# Mutating a Minibinder Against a DUF302 Domain-Containing Protein

The binder covered a surface of a bacterial DUF302 domain-containing protein where strands, helices and loops presented hydrophobic side chains among charged ones. The binder itself had 63 residues and three helices.

Target sequence: MDLKYEVKTDKPFMTAVEDLKKTLSNNSFGVLWELDFKDKLAEKGLDFQGHFKVLEVCNPKQAKEVLEIQVEVGYFLPCKVVVYEKENSVYMGMLRPTSLIGMLKEEKLLSIAEQVEEVIKKALDEAI

Starting binder sequence: SEEKEIIAFLTVIDFLRPVLDNDDADDEKSIELLKKFVEILENNPDPFEAAKEFYKELIKALQ

Predicted complex (target, then binder):
């Protein structure tokens, strides 16, 4: 099974990030934390010329629901979405919630993970 | 296995978050590890492949 769902866009890197945050928000997923590797590495005195950004995204209602079923899910939350540049193309993707939850072998959680995965997949597709 | 790859990715993110967000952390080992991560990303920016490779460096650093 593929660990990720990933799409490609012709948009410039920062446009792709901005549009993805908007499509995530439109689908009820807020960005709790973001890391721009170039900016943060530069703050530490390290030069990175690439473009690589991690977004941690959350739908609070769904997060509450899964934590109430099994609190150990907290080790996998929030969902991770990555935007990066490779060979002059921009890619956007996520670590699949269903892959994470498959490790716990709890059927109730898998159904919720499938719903989350579909919504984030829609947000990724809309940001192309 | 798929489980090992997931654990590697999550472990790398959990390592990177405090190291990169903490302005007061001038840990020499943390900076050395960040340099290795930069090298890995420059060779392969795919986040899941880079995380798998960097996880090997994190495990070595703990030994």
């Amino acid at each position: 099974m593929d660990l990720k769902y990933e799409v490609k866009t012709d948009k410039p890197f920062m446009t792709a990030v901005e549009d993805l945050k908007k499509t995530l928000s439109n689908n009820s997923f807020g960005v709790l934390w973001e890391l721009d590797f170039k900016d943060k590495l530069a703050e530490k005195g390290l030069d990175f010329q690439g473009h690589f950004k991690v977004l941690e995204v959350c739908n609070p209602k769904q997060a509450k629901e899964v934590l109430e079923i099994q609190v150990e899910v907290g080790y996998f939350l929030p969902c991770k979405v990555v935007v990066y540049e490779k060979e002059n193309s921009v890619y956007m993707g996520m670590l699949r919630p269903t892959s994470l939850i498959g490790m716990l072998k709890e059927e109730k959680l898998l159904s919720i993970a499938e719903q989350v995965e579909e919504v984030i997949k829609k947000a990724l597709d809309e940001a192309i | 296995s798929e489980e090992k790859e997931i654990i590697a990715f999550l472990t790398v993110i959990d390592f990177l978050r405090p190291v990169l967000d903490n302005d007061d952390a001038d840990d020499e080992k943390s900076i050395e590890l960040l340099k290795k991560f930069v090298e890995i990303l420059e060779n392969n920016p795919d986040p899941f492949e880079a995380a798998k490779e960097f996880y090997k460096e994190l495990i070595k650093a703990l030994q």

All structures and outcomes were computed, not measured in an assay. Each mutant was made from, and compared with, the working design, meaning the best binder so far.

## 1. Val38Phe

Under Val38Phe, predicted affinity for the target went down. Binder Val38, on helix 2, had rested against target Leu41 and Phe48. The mutant could not be placed reliably, perhaps because the ring was too bulky, and valine was retained.

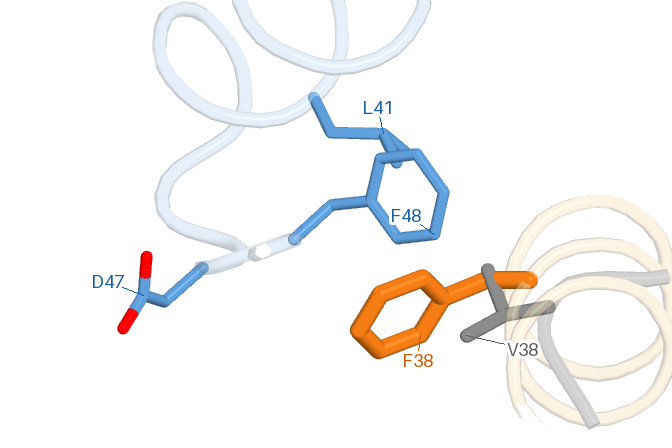
Val38Phe is shown near target Leu41, Asp47 and Phe48, with the old side chain gray, the new one orange and target residues blue. These views use one predicted model apiece and draw its polar contacts as dashes; the discussion ignores those that don't recur across predictions.

## 2. Glu2Ile

If tested, Glu2Ile was expected to come out ahead of the working design. The glutamate, at the start of helix 1, had touched target Leu3 and hydrogen-bonded to target Ser99. Isoleucine lost that bond but lay against target Met1, Asp2 and Leu3, suggesting that nonpolar packing was worth more here. The mutation was kept.

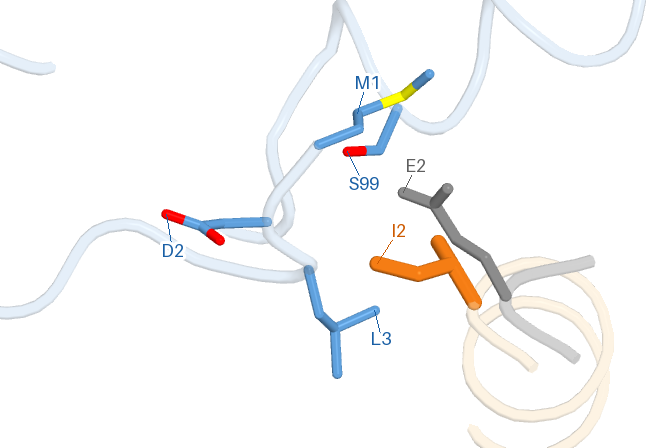
Glu2Ile is shown with target Met1, Asp2, Leu3 and Ser99.

## 3. Phe9Lys and Leu16Met

According to the structural model, Phe9Lys with Leu16Met greatly decreased binding. On binder helix 1, Phe9 had met target Lys80 and Leu95, while Leu16 had met target Phe37. No dependable arrangement emerged for the mutant. Placing a positive charge beside target Lys80 was a plausible cause, although neither mutation was isolated.

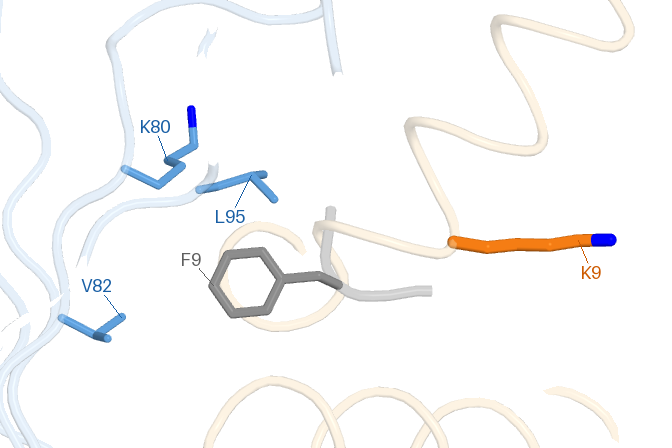
Phe9Lys is overlaid on the earlier design's pose, beside target Lys80, Val82 and Leu95.

## 4. Ile2Val

Binding was computed for Ile2Val, which neither helped nor hurt appreciably. Valine still reached target Met1 and Leu3, though not Asp2, so a smaller branched side chain apparently sufficed. The working design kept isoleucine.

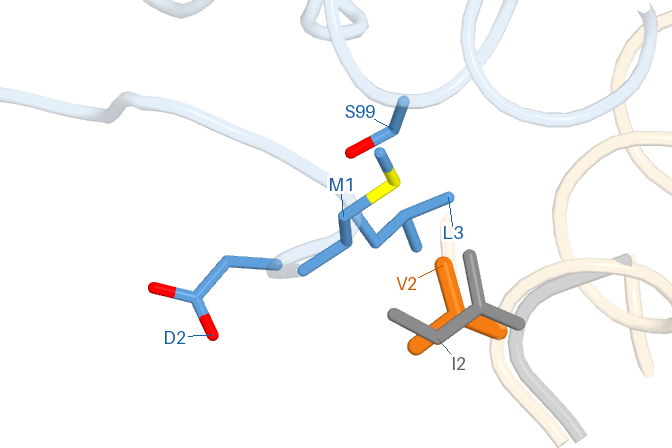
Ile2Val is shown with target Met1, Asp2, Leu3 and Ser99.

## 5. Glu3Val and Phe48Arg

Given Glu3Val and Phe48Arg, the model expected sharply diminished binding. Binder Glu3 had touched target Met103, and binder Phe48, on helix 3, had nestled among target Leu3, Lys4, Val82 and Leu95. The mutant's placement was uncertain. Arginine probably suited that largely nonpolar site and its lysine poorly, but the valine may also have contributed.

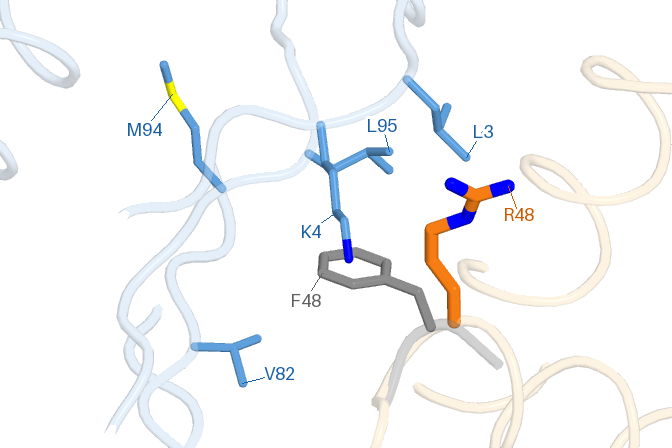
Phe48Arg is shown with target Leu3, Lys4, Val82, Met94 and Leu95.

## 6. Asp21Phe and Ala25Asp

Carrying Asp21Phe and Ala25Asp, the binder formed a stronger predicted interaction than the working design. Binder Asp21, at the end of helix 1, had touched and hydrogen-bonded to target Trp33. Phenylalanine instead spread across target Trp33, Leu35 and Lys40, plausibly burying more nonpolar surface. Binder loop position 25 made no persistent contact before or after. Both mutations were carried forward, their contributions unseparated.

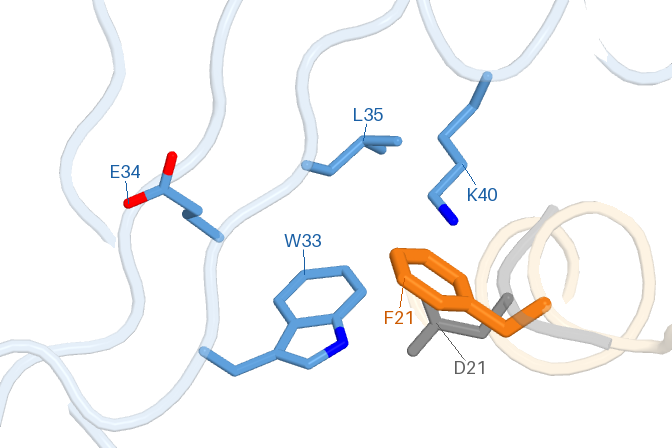
Asp21Phe is shown with target Trp33, Glu34, Leu35 and Lys40.

## 7. Pro45Asp

Under Pro45Asp, modelled affinity fell steeply. This loop residue still touched target Lys86 and gained a hydrogen bond to the backbone of target Glu87. Elsewhere, binder Phe9 shifted from target Val82 to Leu95, binder Ile13 left target Val54, and binder Leu34 left target Phe37. The rigid proline may have kept the helices aligned.

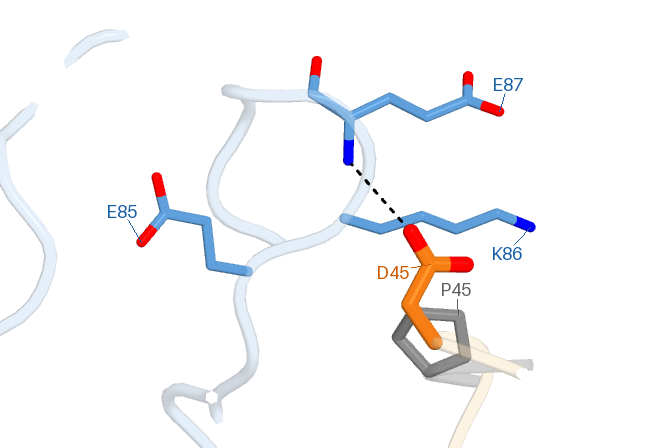
Pro45Asp is shown with target Glu85, Lys86 and Glu87.

## 8. Leu34Ile and Lys35Trp

Leu34Ile with Lys35Trp was predicted to come out far behind the working design. On helix 2, binder Leu34 had engaged target Phe37, Leu41 and Leu46, whereas isoleucine only grazed the last two. Tryptophan, like the lysine before it, touched target Leu46. Branching nearer the backbone may have spoiled the fit at position 34, though the tryptophan could have shared the blame.

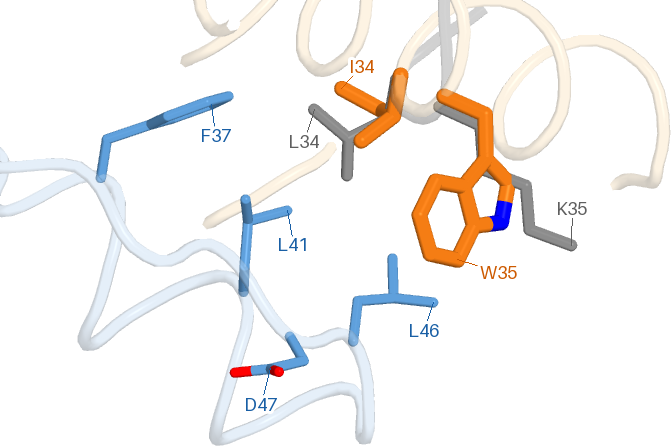
Leu34Ile and Lys35Trp are shown with target Phe37, Leu41, Leu46 and Asp47.

## 9. Ile13Val and Leu34Phe

According to the structural model, Ile13Val with Leu34Phe decreased binding severely. The mutant had no trustworthy placement, so its contacts gave no explanation. Shortening binder Ile13 might have left a gap at target Val54, while enlarging binder Leu34 might have crowded target Phe37, Leu41 and Leu46.

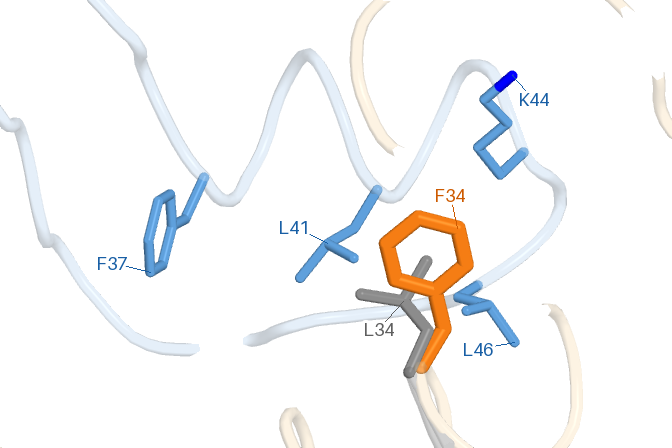
Leu34Phe is shown with target Phe37, Leu41, Lys44 and Leu46.

## 10. Ile6Phe and Pro45Tyr

Evaluated together, Ile6Phe and Pro45Tyr hurt predicted binding. On helix 1, phenylalanine kept target Ser99 and Leu100 but exchanged Met103 for Leu3 and Leu95. Tyrosine kept target Lys86 and added target Phe48 and Gly50. However, binder Phe9, Leu10 and Ile13 lost target Lys80, Leu95 and Val54, respectively, suggesting that one or both rings displaced helix 1.

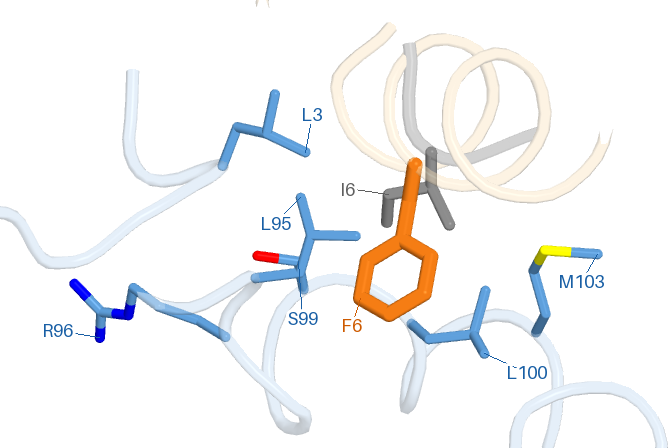
Ile6Phe is shown with target Leu3, Leu95, Ser99, Leu100 and Met103.

## 11. Glu3Tyr

Given Glu3Tyr, the model expected diminished binding. Early in helix 1, tyrosine preserved the contact with target Met103, reached target Met1 and Gly102, and hydrogen-bonded to the latter's backbone. Meanwhile, binder Leu34 and Val38 parted from target Phe37, a loss that may have outweighed the local gains.

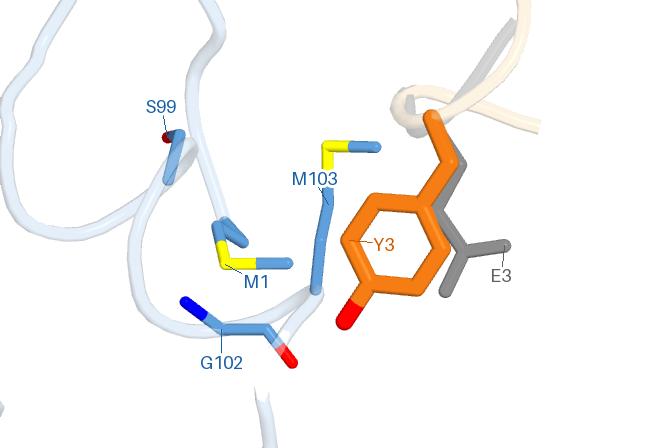
Glu3Tyr is shown with target Met1, Ser99, Gly102 and Met103.

## 12. Val12Thr and Val38Ile

Carrying Val12Thr and Val38Ile, the binder was predicted to hold the target more strongly than the working design did. Binder position 12, on helix 1, had no lasting target contact in either form. Isoleucine retained valine's contacts with target Phe37 and Leu41 and added target Leu46. Its extra carbon plausibly filled spare room, although the threonine could have acted indirectly. Both mutations were kept.

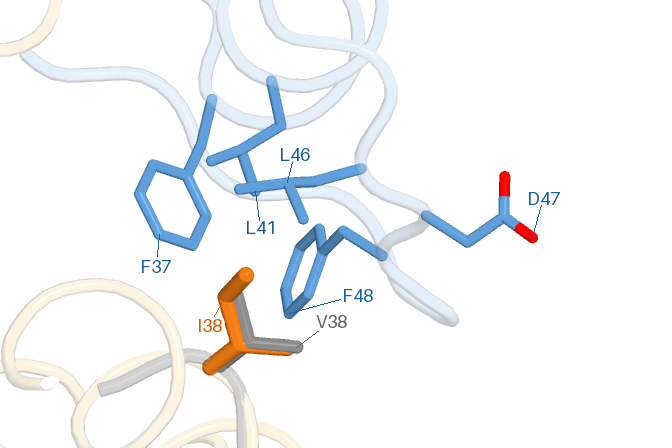
Val38Ile is shown with target Phe37, Leu41, Leu46 and Phe48.

## 13. Glu42Ser and Lys56Pro

Under Glu42Ser and Lys56Pro, predicted affinity held roughly steady. Binder Glu42, on helix 2, had lain against target Phe48 and Gln49 and hydrogen-bonded to the latter's backbone. Serine merely brushed target Phe48, so those contacts seemed dispensable. Binder position 56, on helix 3, remained outside the interface. Neither mutation was adopted.

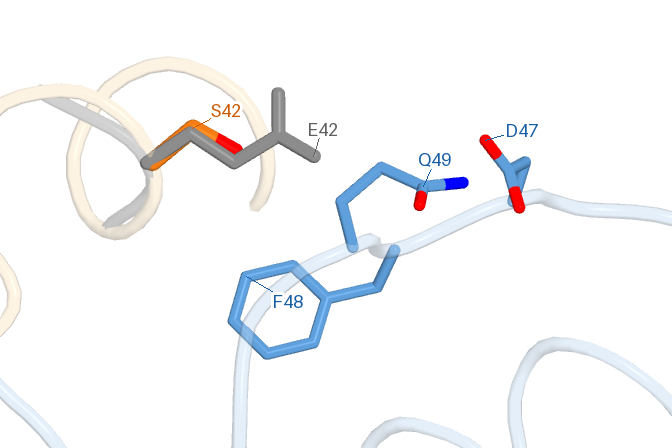
Glu42Ser is shown with target Asp47, Phe48 and Gln49.

## 14. Arg17Lys and Asp23Pro

If tested, Arg17Lys with Asp23Pro was expected to trail the working design. On helix 1, lysine preserved arginine's packing against target Trp33 and its salt bridge to target Glu56. Binder loop position 23 went from no regular contact to skimming target Lys44. These contacts did not explain the decline, though proline may have strained the loop.

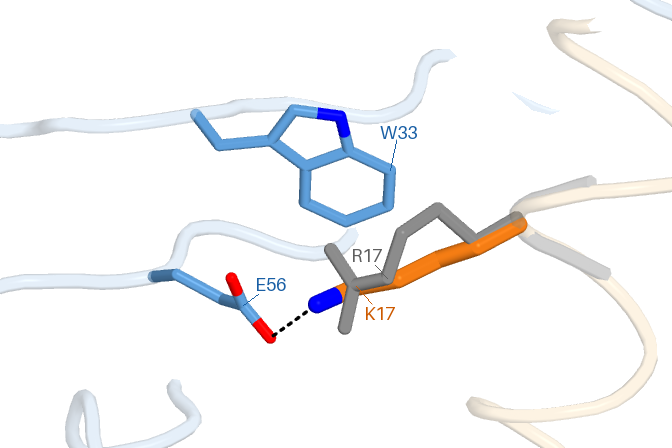
Arg17Lys is shown with target Trp33 and Glu56.

## 15. Ile59Val

According to the structural model, Ile59Val left binding essentially unaffected. Neither side chain at this helix 3 position consistently reached the target, which probably explained the tolerance. Isoleucine stayed.

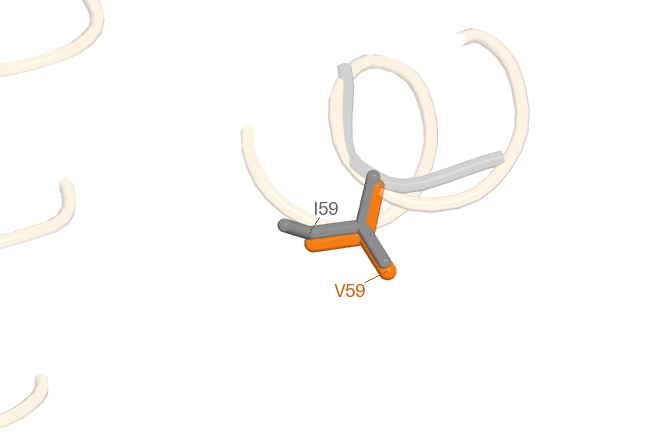
Ile59Val is shown with no target residue near enough to draw.

## 16. Arg17Lys and Glu42Ser

Binding was computed for Arg17Lys with Glu42Ser, which made little difference. Lysine again maintained the contacts with target Trp33 and Glu56, while serine gave up target Gln49 and scarcely reached target Phe48. Either positive side chain appeared adequate at binder position 17. The working design was unchanged.

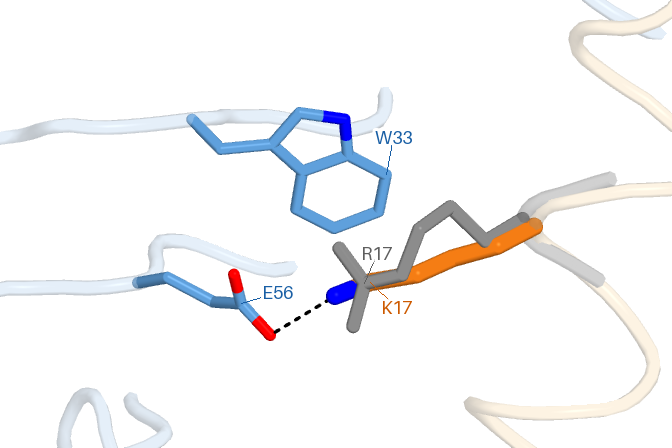
Arg17Lys is shown beside target Trp33 and Glu56.

## 17. Phe21Asp

Given Phe21Asp, the model expected weaker binding. Aspartate recovered its hydrogen bond to target Trp33 but lost the ring's packing against target Leu35 and Lys40. Because binder Asp25 remained, this reversal isolated position 21 and supported crediting phenylalanine in mutant 6. Phenylalanine was retained.

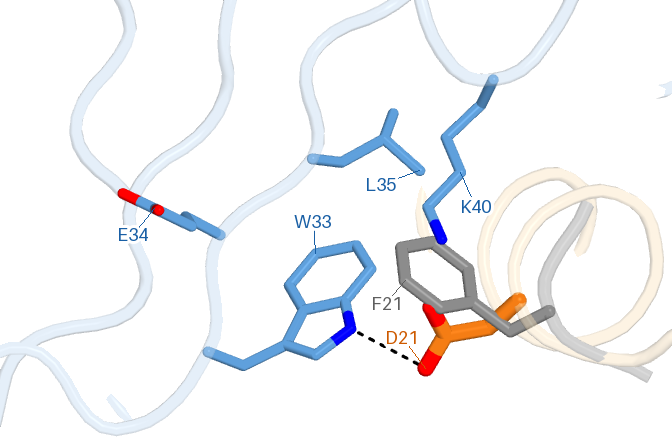
Phe21Asp is shown with target Trp33, Glu34, Leu35 and Lys40.

## 18. Glu28Pro

Carrying Glu28Pro, the binder formed a predicted interaction that about matched that of the working design. Neither residue made sustained target contact, and the position lay near the start of helix 2, where proline is generally easier to accommodate. Glutamate stayed.

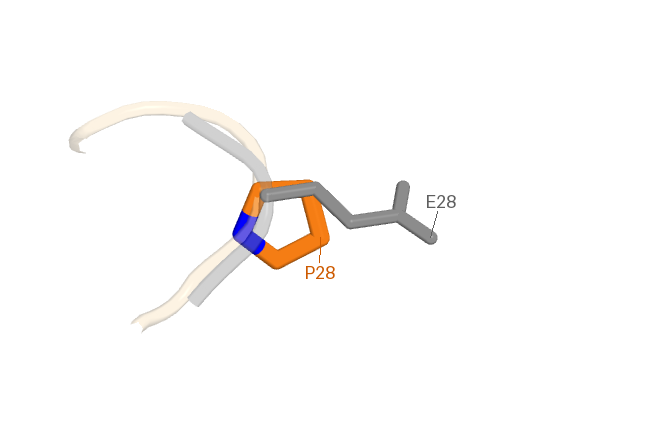
Glu28Pro is shown with no target residue near enough to draw.

## 19. Arg17Lys and Glu28Pro

Under Arg17Lys and Glu28Pro, computed affinity stayed about level. Lysine preserved the contacts with target Trp33 and Glu56, and proline remained off the interface. Together with mutant 16, this pointed to Asp23Pro as the likelier liability in mutant 14. The pair was not adopted.

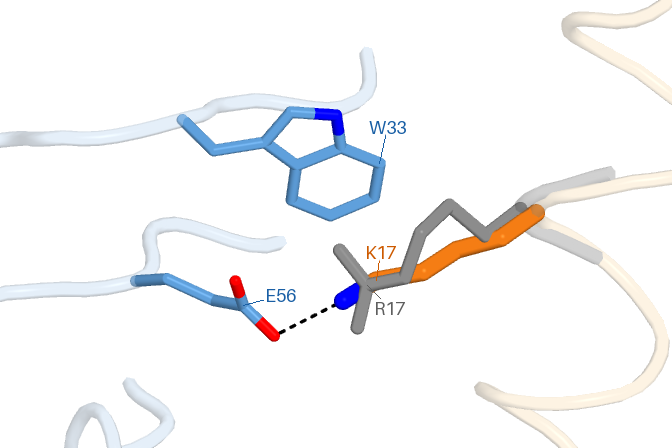
Arg17Lys is shown near target Trp33 and Glu56.

## The final design and what the target wanted

The best design was mutant 12, which carried Glu2Ile, Val12Thr, Asp21Phe, Ala25Asp and Val38Ile. Its predicted binding was far better than that of the starting design, and its interface was modelled with confidence.

Final binder sequence: SIEKEIIAFLTTIDFLRPVLFNDDDDDEKSIELLKKFIEILENNPDPFEAAKEFYKELIKALQ

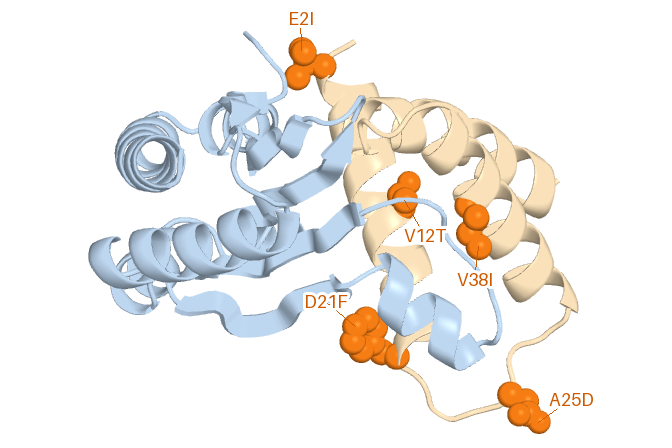
The final complex is shown with the target pale blue, the binder pale orange and side chains that differ from the start as orange spheres.

The predictions favored a largely hydrophobic face along binder helix 1: isoleucine or valine at position 2 against target Leu3, Ile6, Phe9, Leu10 and Ile13 through the middle, and phenylalanine at 21 over target Trp33, Leu35 and Lys40. Arginine or lysine at binder position 17 paired with target Glu56. On helix 2, they favored leucine at 34 and isoleucine at 38, both against target Phe37, Leu41 and Leu46. Beyond it, they favored keeping binder Pro45 in the loop and binder Phe48 against target Val82 and Leu95. Binder positions 28, 42, 56 and 59 tolerated the changes tried.

The predictions disfavored aromatic rings at binder positions 3 and 38 and aspartate at 21 or 45. Less certainly, since these came in pairs, they disfavored positive charge at 9 or 48, rings at 6, 34 or 45, isoleucine at 34 and proline at 23. Overall, they favored well-fitted nonpolar packing over added hydrogen bonds or bulk that disturbed contacts elsewhere.